Scientist: A tryptophan sits beside acidic side chains on a mostly helical patch of our target, an Imm51 family immunity protein from Chitinophaga. The binder is a nanobody.

Target: MTQSHQQVGETFPFTLYDDGGAPGLIAALESDALFPRYYNFFEEMGYEGNGPCWEGHISQILMELDANLLSRIQFDAEAGSLLAFFQSEEDRSQFLRIICPVFNDFEELRDWVSVADRDAMDD

Starting binder: QVQLVETGGGLVQPGGSLRLSCTASGFTGRILSATWYRQAPGKQRELVAVIHISSGYTNYTDSVRGRFTISRDNTKNMVYLQMNSLKPEDTAVYYCNVNRNSSWGQGTQVTVSS

Predicted complex (target, then binder):
Amino acid sequence: MTQSHQQVGETFPFTLYDDGGAPGLIAALESDALFPRYYNFFEEMGYEGNGPCWEGHISQILMELDANLLSRIQFDAEAGSLLAFFQSEEDRSQFLRIICPVFNDFEELRDWVSVADRDAMDD
Amino acid sequence: QVQLVETGGGLVQPGGSLRLSCTASGFTGRILSATWYRQAPGKQRELVAVIHISSGYTNYTDSVRGRFTISRDNTKNMVYLQMNSLKPEDTAVYYCNVNRNSSWGQGTQVTVSS
């Protein structure tokens, strides 16, 4: 499946967001870089592909892999975006190390989404 | 149907070492993560170690960090827990899991006693 003509970067699908001092990340879900790549994927799996959907799946992955890190993240999910704020740059780097490989491999992402607790994703 | 088999437990003196093995079969797809849990009598099952297969990321509960190492052997589809510097408080039944599976094996007993 051809995913996107967008260039994949080190933080993709996230962009660094350092406004206001706390280390942060944003995924602009309705952007040309993300929408054609992820919206159809989530919709085919029965999800809306919005901020709460991304937050829910990311949270379940982190609950499995690093629940302490999850407990230190503050998410701000909207229909068209997901913001995440971290207590340190180290926490942000750890998030990227865990989540970016998953979101850049659709076979792996599909497997994670397939085992997710759908009742916990109630959006 | 997924089946999980844990082996390698036993009786060992404090300061000793054991290596646990986990075999998972009967599942579809690939292993995404592997986790070791343990349960002492009268206690809830607790996380011990996790490995994210694709990235190699590992994480441990604080009480075992630096003493236990989770690993896998890609050529054998096996997951291991190397346990060094064992303490009496490590005494428990140890369980593995893969991909957040709801099924559990019978576990393997680890007993650390002088």

Colleague: Structures and outcomes here are all computed predictions, not laboratory measurements. Numbering is sequential along each chain, with no antibody scheme. Each replacement is made in the parent, meaning the best binder so far, and compared with it.

Scientist: Is p.Leu32Ala in CDR1 a good idea or a bad one for binding?

Colleague: Neither, really. Predicted binding holds steady. Leucine rests against the target's Glu108, Asp111 and Trp112, while alanine reaches only Glu108. New contacts from the binder's Ser55 and Asn59 may compensate. The parent stays.

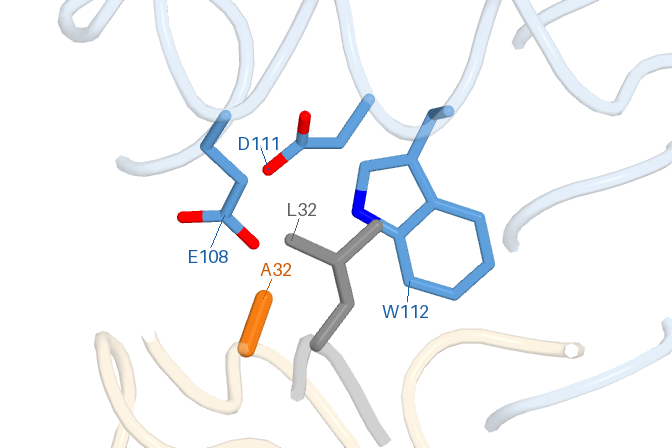
Here p.Leu32Ala has the old side chain in gray, the new in orange, and target Glu108, Asp111 and Trp112 in blue. Throughout, dashed lines are the polar contacts of just the one model drawn; the description keeps to bonds found in a majority of the models.

Scientist: Does p.Tyr57Gln in CDR2 bind more tightly or more loosely than the parent?

Colleague: More loosely, by prediction. Tyrosine hydrogen-bonds to target Asp66 and lies against it and Ile98. Glutamine keeps Ile98 and bonds to target Gln94, Arg97 and the Leu65 backbone, but that apparently cannot make up for losing the ring and Asp66.

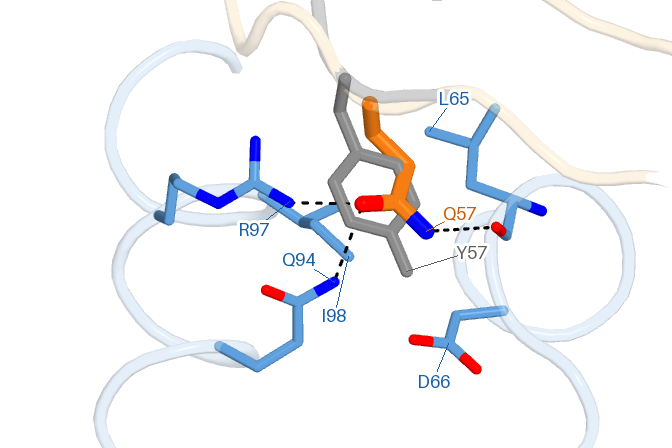
The p.Tyr57Gln replacement is shown with target Leu65, Asp66, Gln94, Arg97 and Ile98.

Scientist: How does p.Tyr57Gly look?

Colleague: Very poor; predicted binding deteriorates sharply. No reliable bound arrangement emerges, plausibly because glycine has no side chain to offer target Asp66 or Ile98.

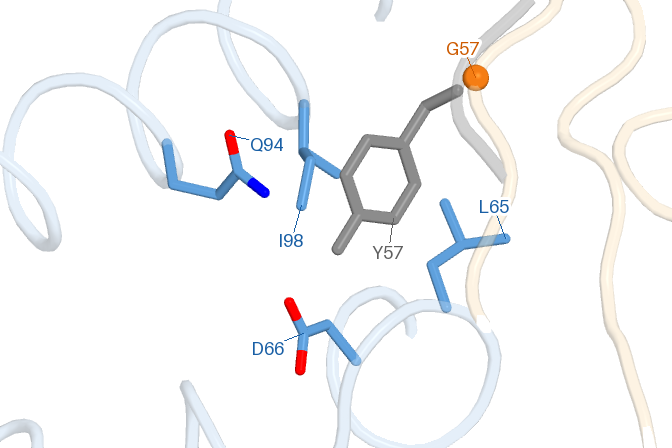
The p.Tyr57Gly design is laid onto the parent's pose beside target Leu65, Asp66, Gln94 and Ile98.

Scientist: Does p.Ser33Gly in CDR1 reduce affinity?

Colleague: Yes, modelled affinity decreases greatly. Serine hydrogen-bonds to target Glu64, and with glycine the binder cannot be placed confidently. Removing the side chain may both empty that spot and loosen the loop.

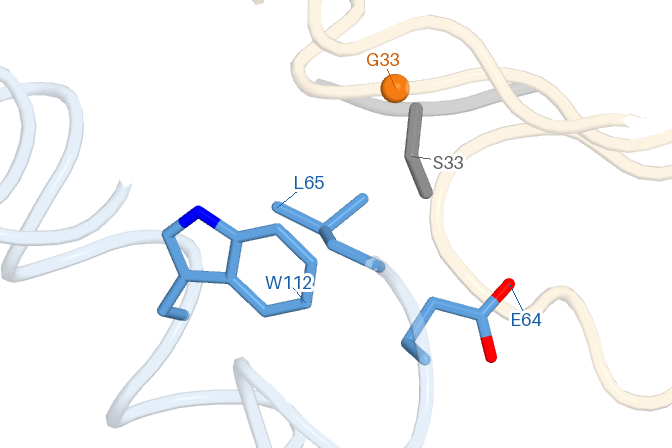
Target Glu64, Leu65 and Trp112 appear with p.Ser33Gly.

Scientist: If we make p.Val50Leu in CDR2, do we lose affinity?

Colleague: Yes, predicted affinity falls. Both side chains touch target Leu65, but CDR1 loses contacts, including binder Leu32 with target Trp112 and binder Ser33 with target Glu64. The extra bulk may shift how the binder sits.

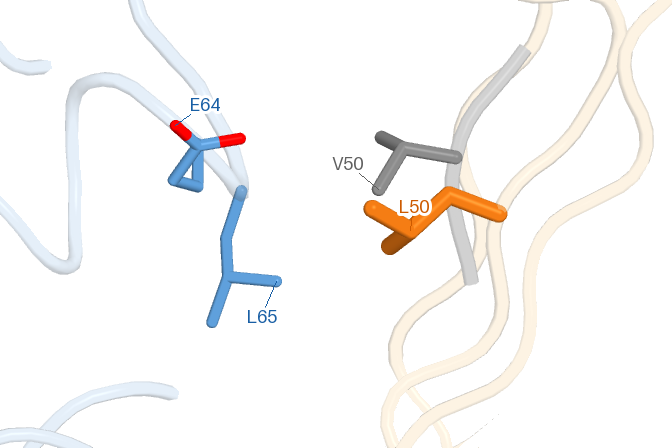
The p.Val50Leu replacement is shown with target Glu64 and Leu65.

Scientist: Good idea or bad: p.Arg30Tyr in CDR1?

Colleague: Bad; computed binding drops steeply. Arginine forms a salt bridge with target Asp105 and leans on Glu108, whereas the tyrosine design has no dependable placement. A stiff aromatic ring may fit this acidic stretch poorly.

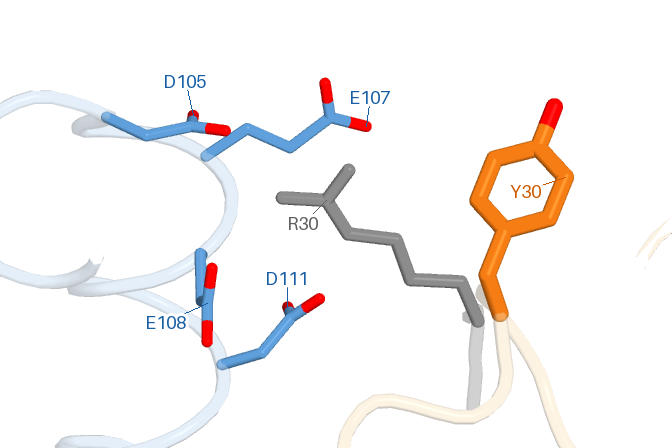
Target Asp105, Glu107, Glu108 and Asp111 appear with p.Arg30Tyr.

Scientist: Is binding tighter or looser with p.Asn59Gly in CDR2?

Colleague: Looser, in the prediction. Asparagine hydrogen-bonds to target Asp66, while glycine makes no lasting contact. Binder Tyr57 picks up target Leu65, seemingly too little to offset that bond and the CDR1 contacts also lost.

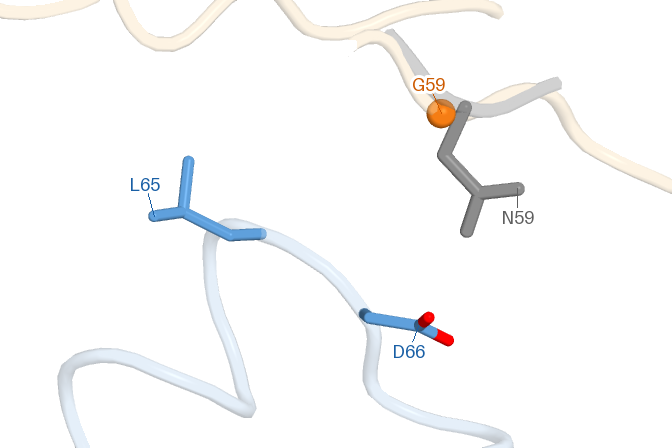
The p.Asn59Gly replacement is shown with target Leu65 and Asp66.

Scientist: How does p.Ser55Thr in CDR2 look?

Colleague: Promising: predicted binding improves. Serine only grazes target Arg97 and Pro101, whereas threonine settles against Pro101. Its extra methyl group probably suits the nonpolar proline ring. This design becomes the parent.

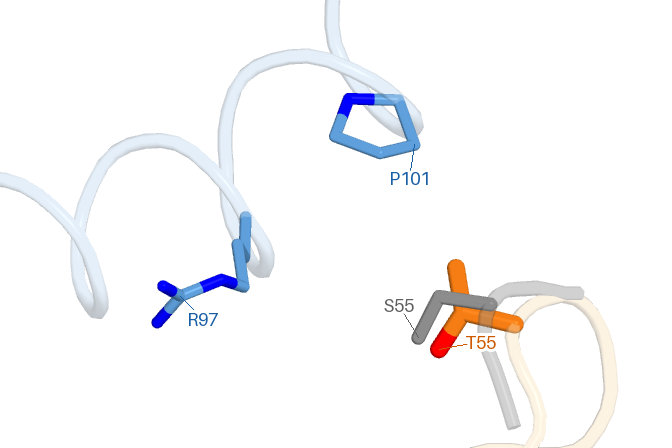
Target Arg97 and Pro101 appear with p.Ser55Thr.

Scientist: Does p.Val50Asn reduce affinity?

Colleague: Yes, expected affinity decreases. Asparagine still meets target Leu65, but a polar amide is probably a poorer partner for leucine. Binder Asn59 also loses its bond to target Asp66, although binder Arg30 gains a salt bridge to target Asp105.

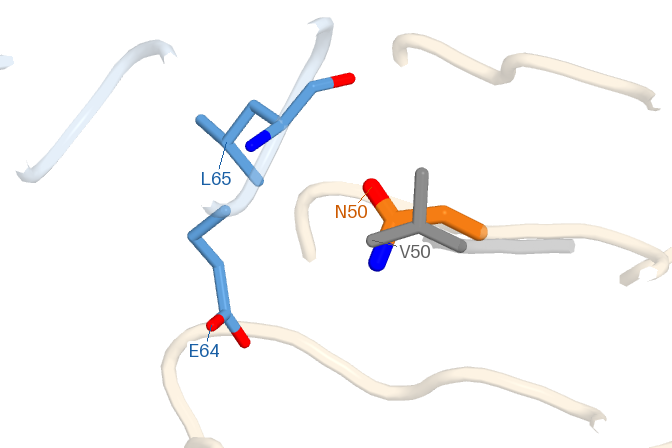
The p.Val50Asn replacement is shown with target Glu64 and Leu65.

Scientist: If we make p.Tyr57Trp, do we lose affinity?

Colleague: Yes, predicted affinity falls a long way. In this parent, tyrosine touches target Asp66, Gln94 and Ile98. Tryptophan keeps those and adds Leu65, but loses the hydrogen bond to Asp66. More surface seems no substitute for tyrosine's shape and hydroxyl.

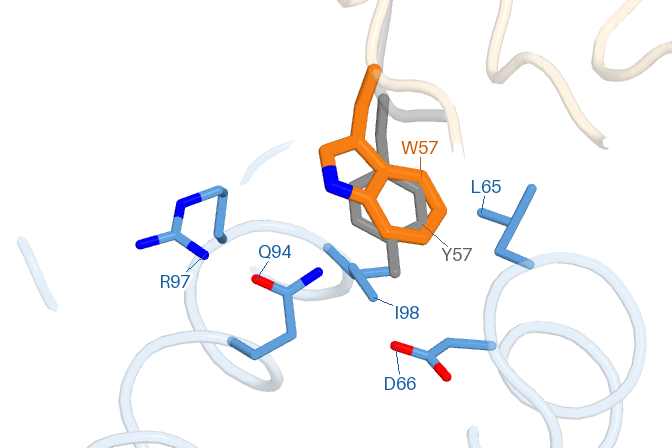
Target Leu65, Asp66, Gln94, Arg97 and Ile98 appear with p.Tyr57Trp.

Scientist: Is p.His52Arg in CDR2 a good idea or a bad one?

Colleague: A bad one; modelled binding drops sharply. Histidine lies against target Leu65 and hydrogen-bonds to Glu108. Arginine yields no trustworthy complex, so despite a charge that complements glutamate, it may be too long here.

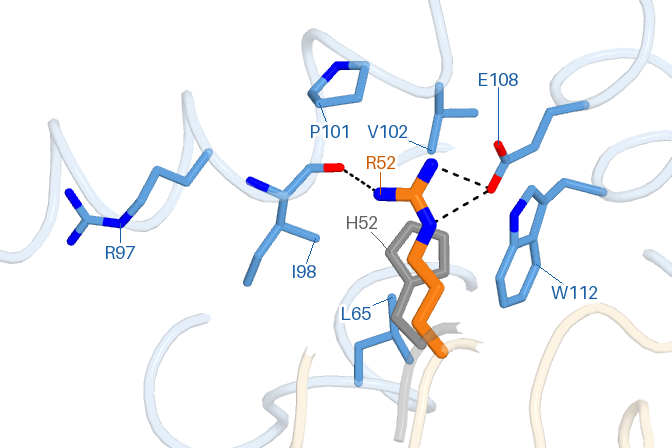
The p.His52Arg replacement is shown with target residues including Leu65, Ile98, Glu108 and Trp112.

Scientist: Does p.Val50Ile bind more tightly or more loosely?

Colleague: More loosely, by prediction. Isoleucine keeps target Leu65 and adds Glu64, while binder Arg100 in CDR3 gains hydrogen bonds to the target backbone at Met63 and Glu64. These contacts don't explain the decline.

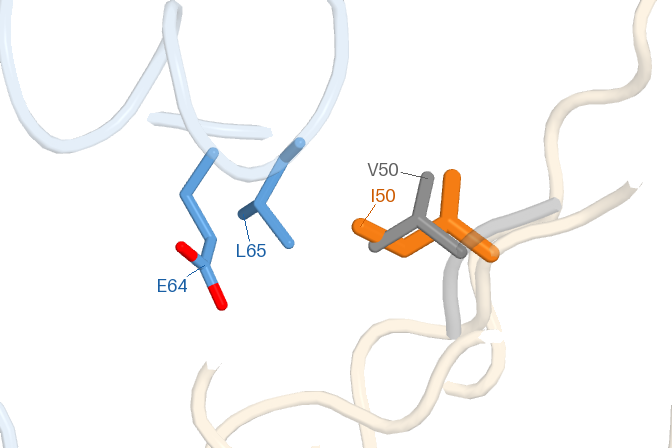
Target Glu64 and Leu65 appear with p.Val50Ile.

Scientist: How does p.Ser54Trp in CDR2 look?

Colleague: Very poor; computed binding deteriorates greatly. Serine hydrogen-bonds to target Glu108, and with tryptophan the binder's position becomes uncertain. The large ring probably crowds a place where a small hydroxyl fits.

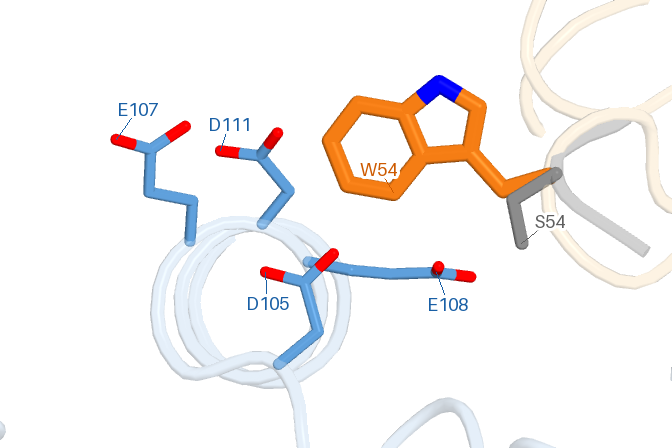
The p.Ser54Trp design is laid onto the parent's pose beside target Asp105, Glu107, Glu108 and Asp111.

Scientist: Does p.Arg30Asn reduce affinity?

Colleague: No, predicted affinity seems steady. Here arginine forms a salt bridge with target Asp111, bonds to the Glu107 backbone and touches Glu108. Asparagine simply hydrogen-bonds to Asp111, suggesting that a neutral donor can suffice. The parent keeps arginine.

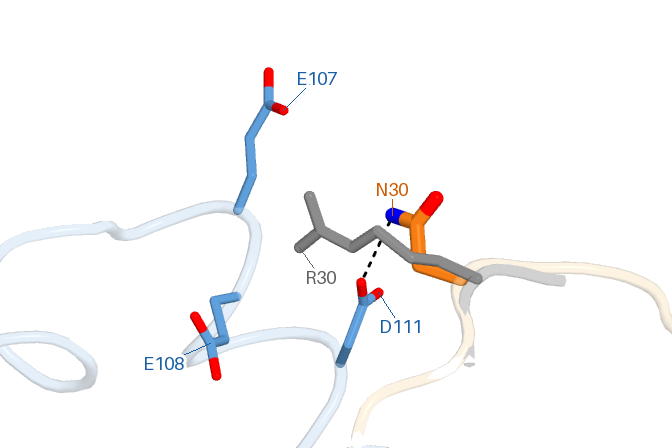
Target Glu107, Glu108 and Asp111 appear with p.Arg30Asn.

Scientist: If we make p.His52Gln, do we lose affinity?

Colleague: No, modelled affinity is about the same. Glutamine retains target Leu65 and trades the Glu108 bond for contact with Ile98 and a bond to its backbone. Similar size and polarity may allow the exchange. The parent keeps histidine.

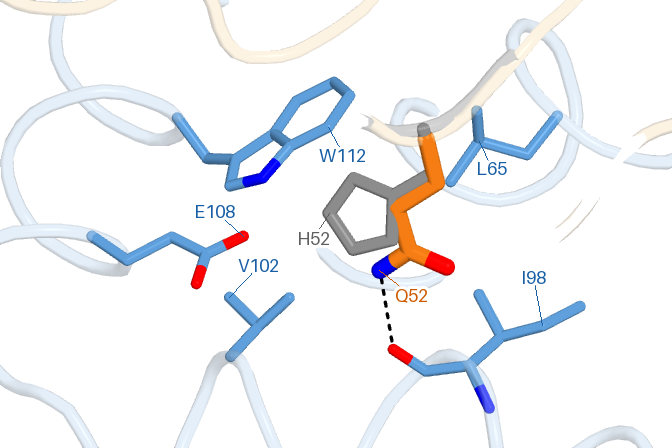
The p.His52Gln replacement is shown with target Leu65, Ile98, Val102, Glu108 and Trp112.

Scientist: Good idea or bad: p.Tyr57Thr?

Colleague: Bad; predicted binding drops. Threonine merely brushes target Gln94 and appears too short to reach Asp66 and Ile98 as tyrosine does.

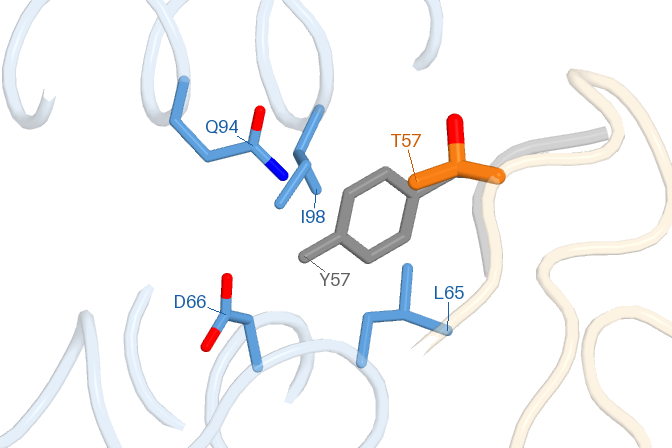
Target Leu65, Asp66, Gln94 and Ile98 appear with p.Tyr57Thr.

Scientist: Does p.Ser33Phe bind more tightly or more loosely?

Colleague: Far more tightly, in the prediction. Serine touches and hydrogen-bonds to target Glu64. Phenylalanine gives up the bond but nestles against Glu64, Leu65 and Trp112. Covering that leucine and tryptophan with a nonpolar ring probably outweighs the loss. This design becomes the parent.

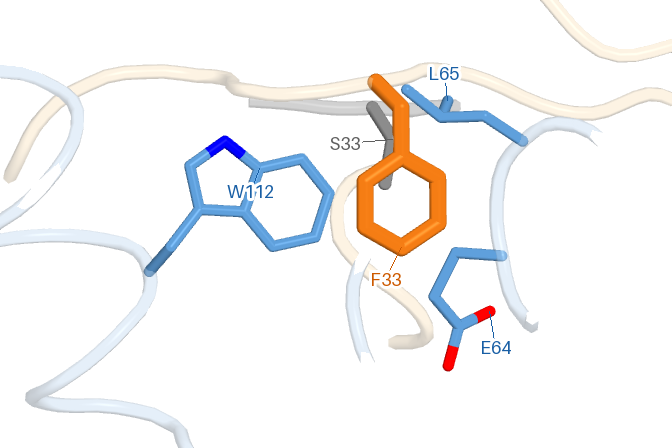
The p.Ser33Phe replacement is shown with target Glu64, Leu65 and Trp112.

Scientist: How does p.Asn59Arg look?

Colleague: Very poor; expected binding deteriorates sharply. Asparagine's hydrogen bond to target Asp66 gives way to a salt bridge and close contact with the same residue. That looks favorable, so the contacts leave this result unexplained.

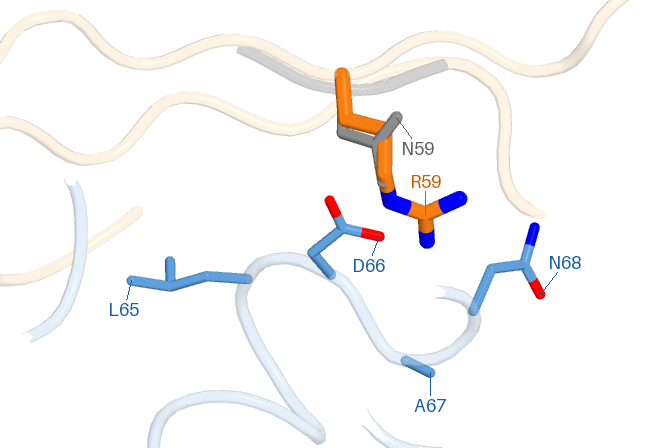
Target Leu65, Asp66, Ala67 and Asn68 appear with p.Asn59Arg.

Scientist: Which design is best overall?

Colleague: The one carrying p.Ser55Thr and p.Ser33Phe. Its interface is modelled confidently, and its predicted binding is far better than the starting binder's.

Final binder: QVQLVETGGGLVQPGGSLRLSCTASGFTGRILFATWYRQAPGKQRELVAVIHISTGYTNYTDSVRGRFTISRDNTKNMVYLQMNSLKPEDTAVYYCNVNRNSSWGQGTQVTVSS

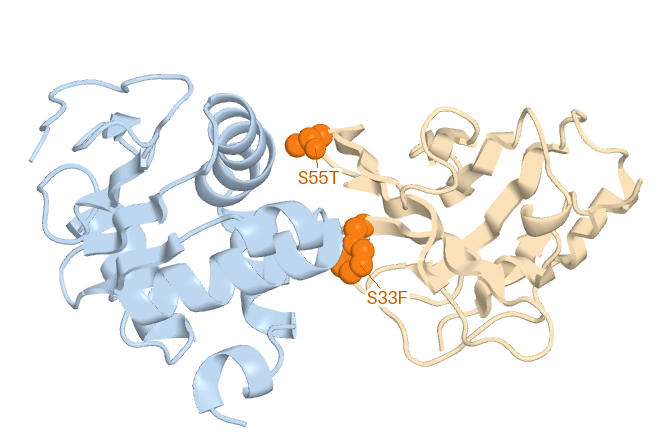
The whole final complex shows the target in pale blue, the binder in pale orange, and side chains that differ from the start as orange spheres.

Scientist: So what does this target want from a binder?

Colleague: The predictions favor covering its nonpolar residues while offering hydrogen bonds to the acidic ones nearby. On the binder, that means aromatic Phe33 against target Leu65 and Trp112, Thr55 against target Pro101, and compact, nonpolar Val50 against target Leu65. Binder Tyr57 does both jobs, touching target Ile98 and bonding to Asp66. Small polar side chains are favored at binder Asn59 and Ser54, which bond to target Asp66 and Glu108 respectively.

Other binder positions allow some freedom: arginine or asparagine at 30, histidine or glutamine at 52, and leucine or alanine at 32. Binder Arg100 forms a salt bridge with target Glu64, though no replacement tests its importance.

The predictions disfavor glycine at binder positions 33, 57 and 59, larger or polar residues at 50, tyrosine at 30, tryptophan at 54, and every substitute tried for Tyr57. They also disfavor arginine at 52 and 59, suggesting that even on this acidic surface, fit matters more than added positive charge.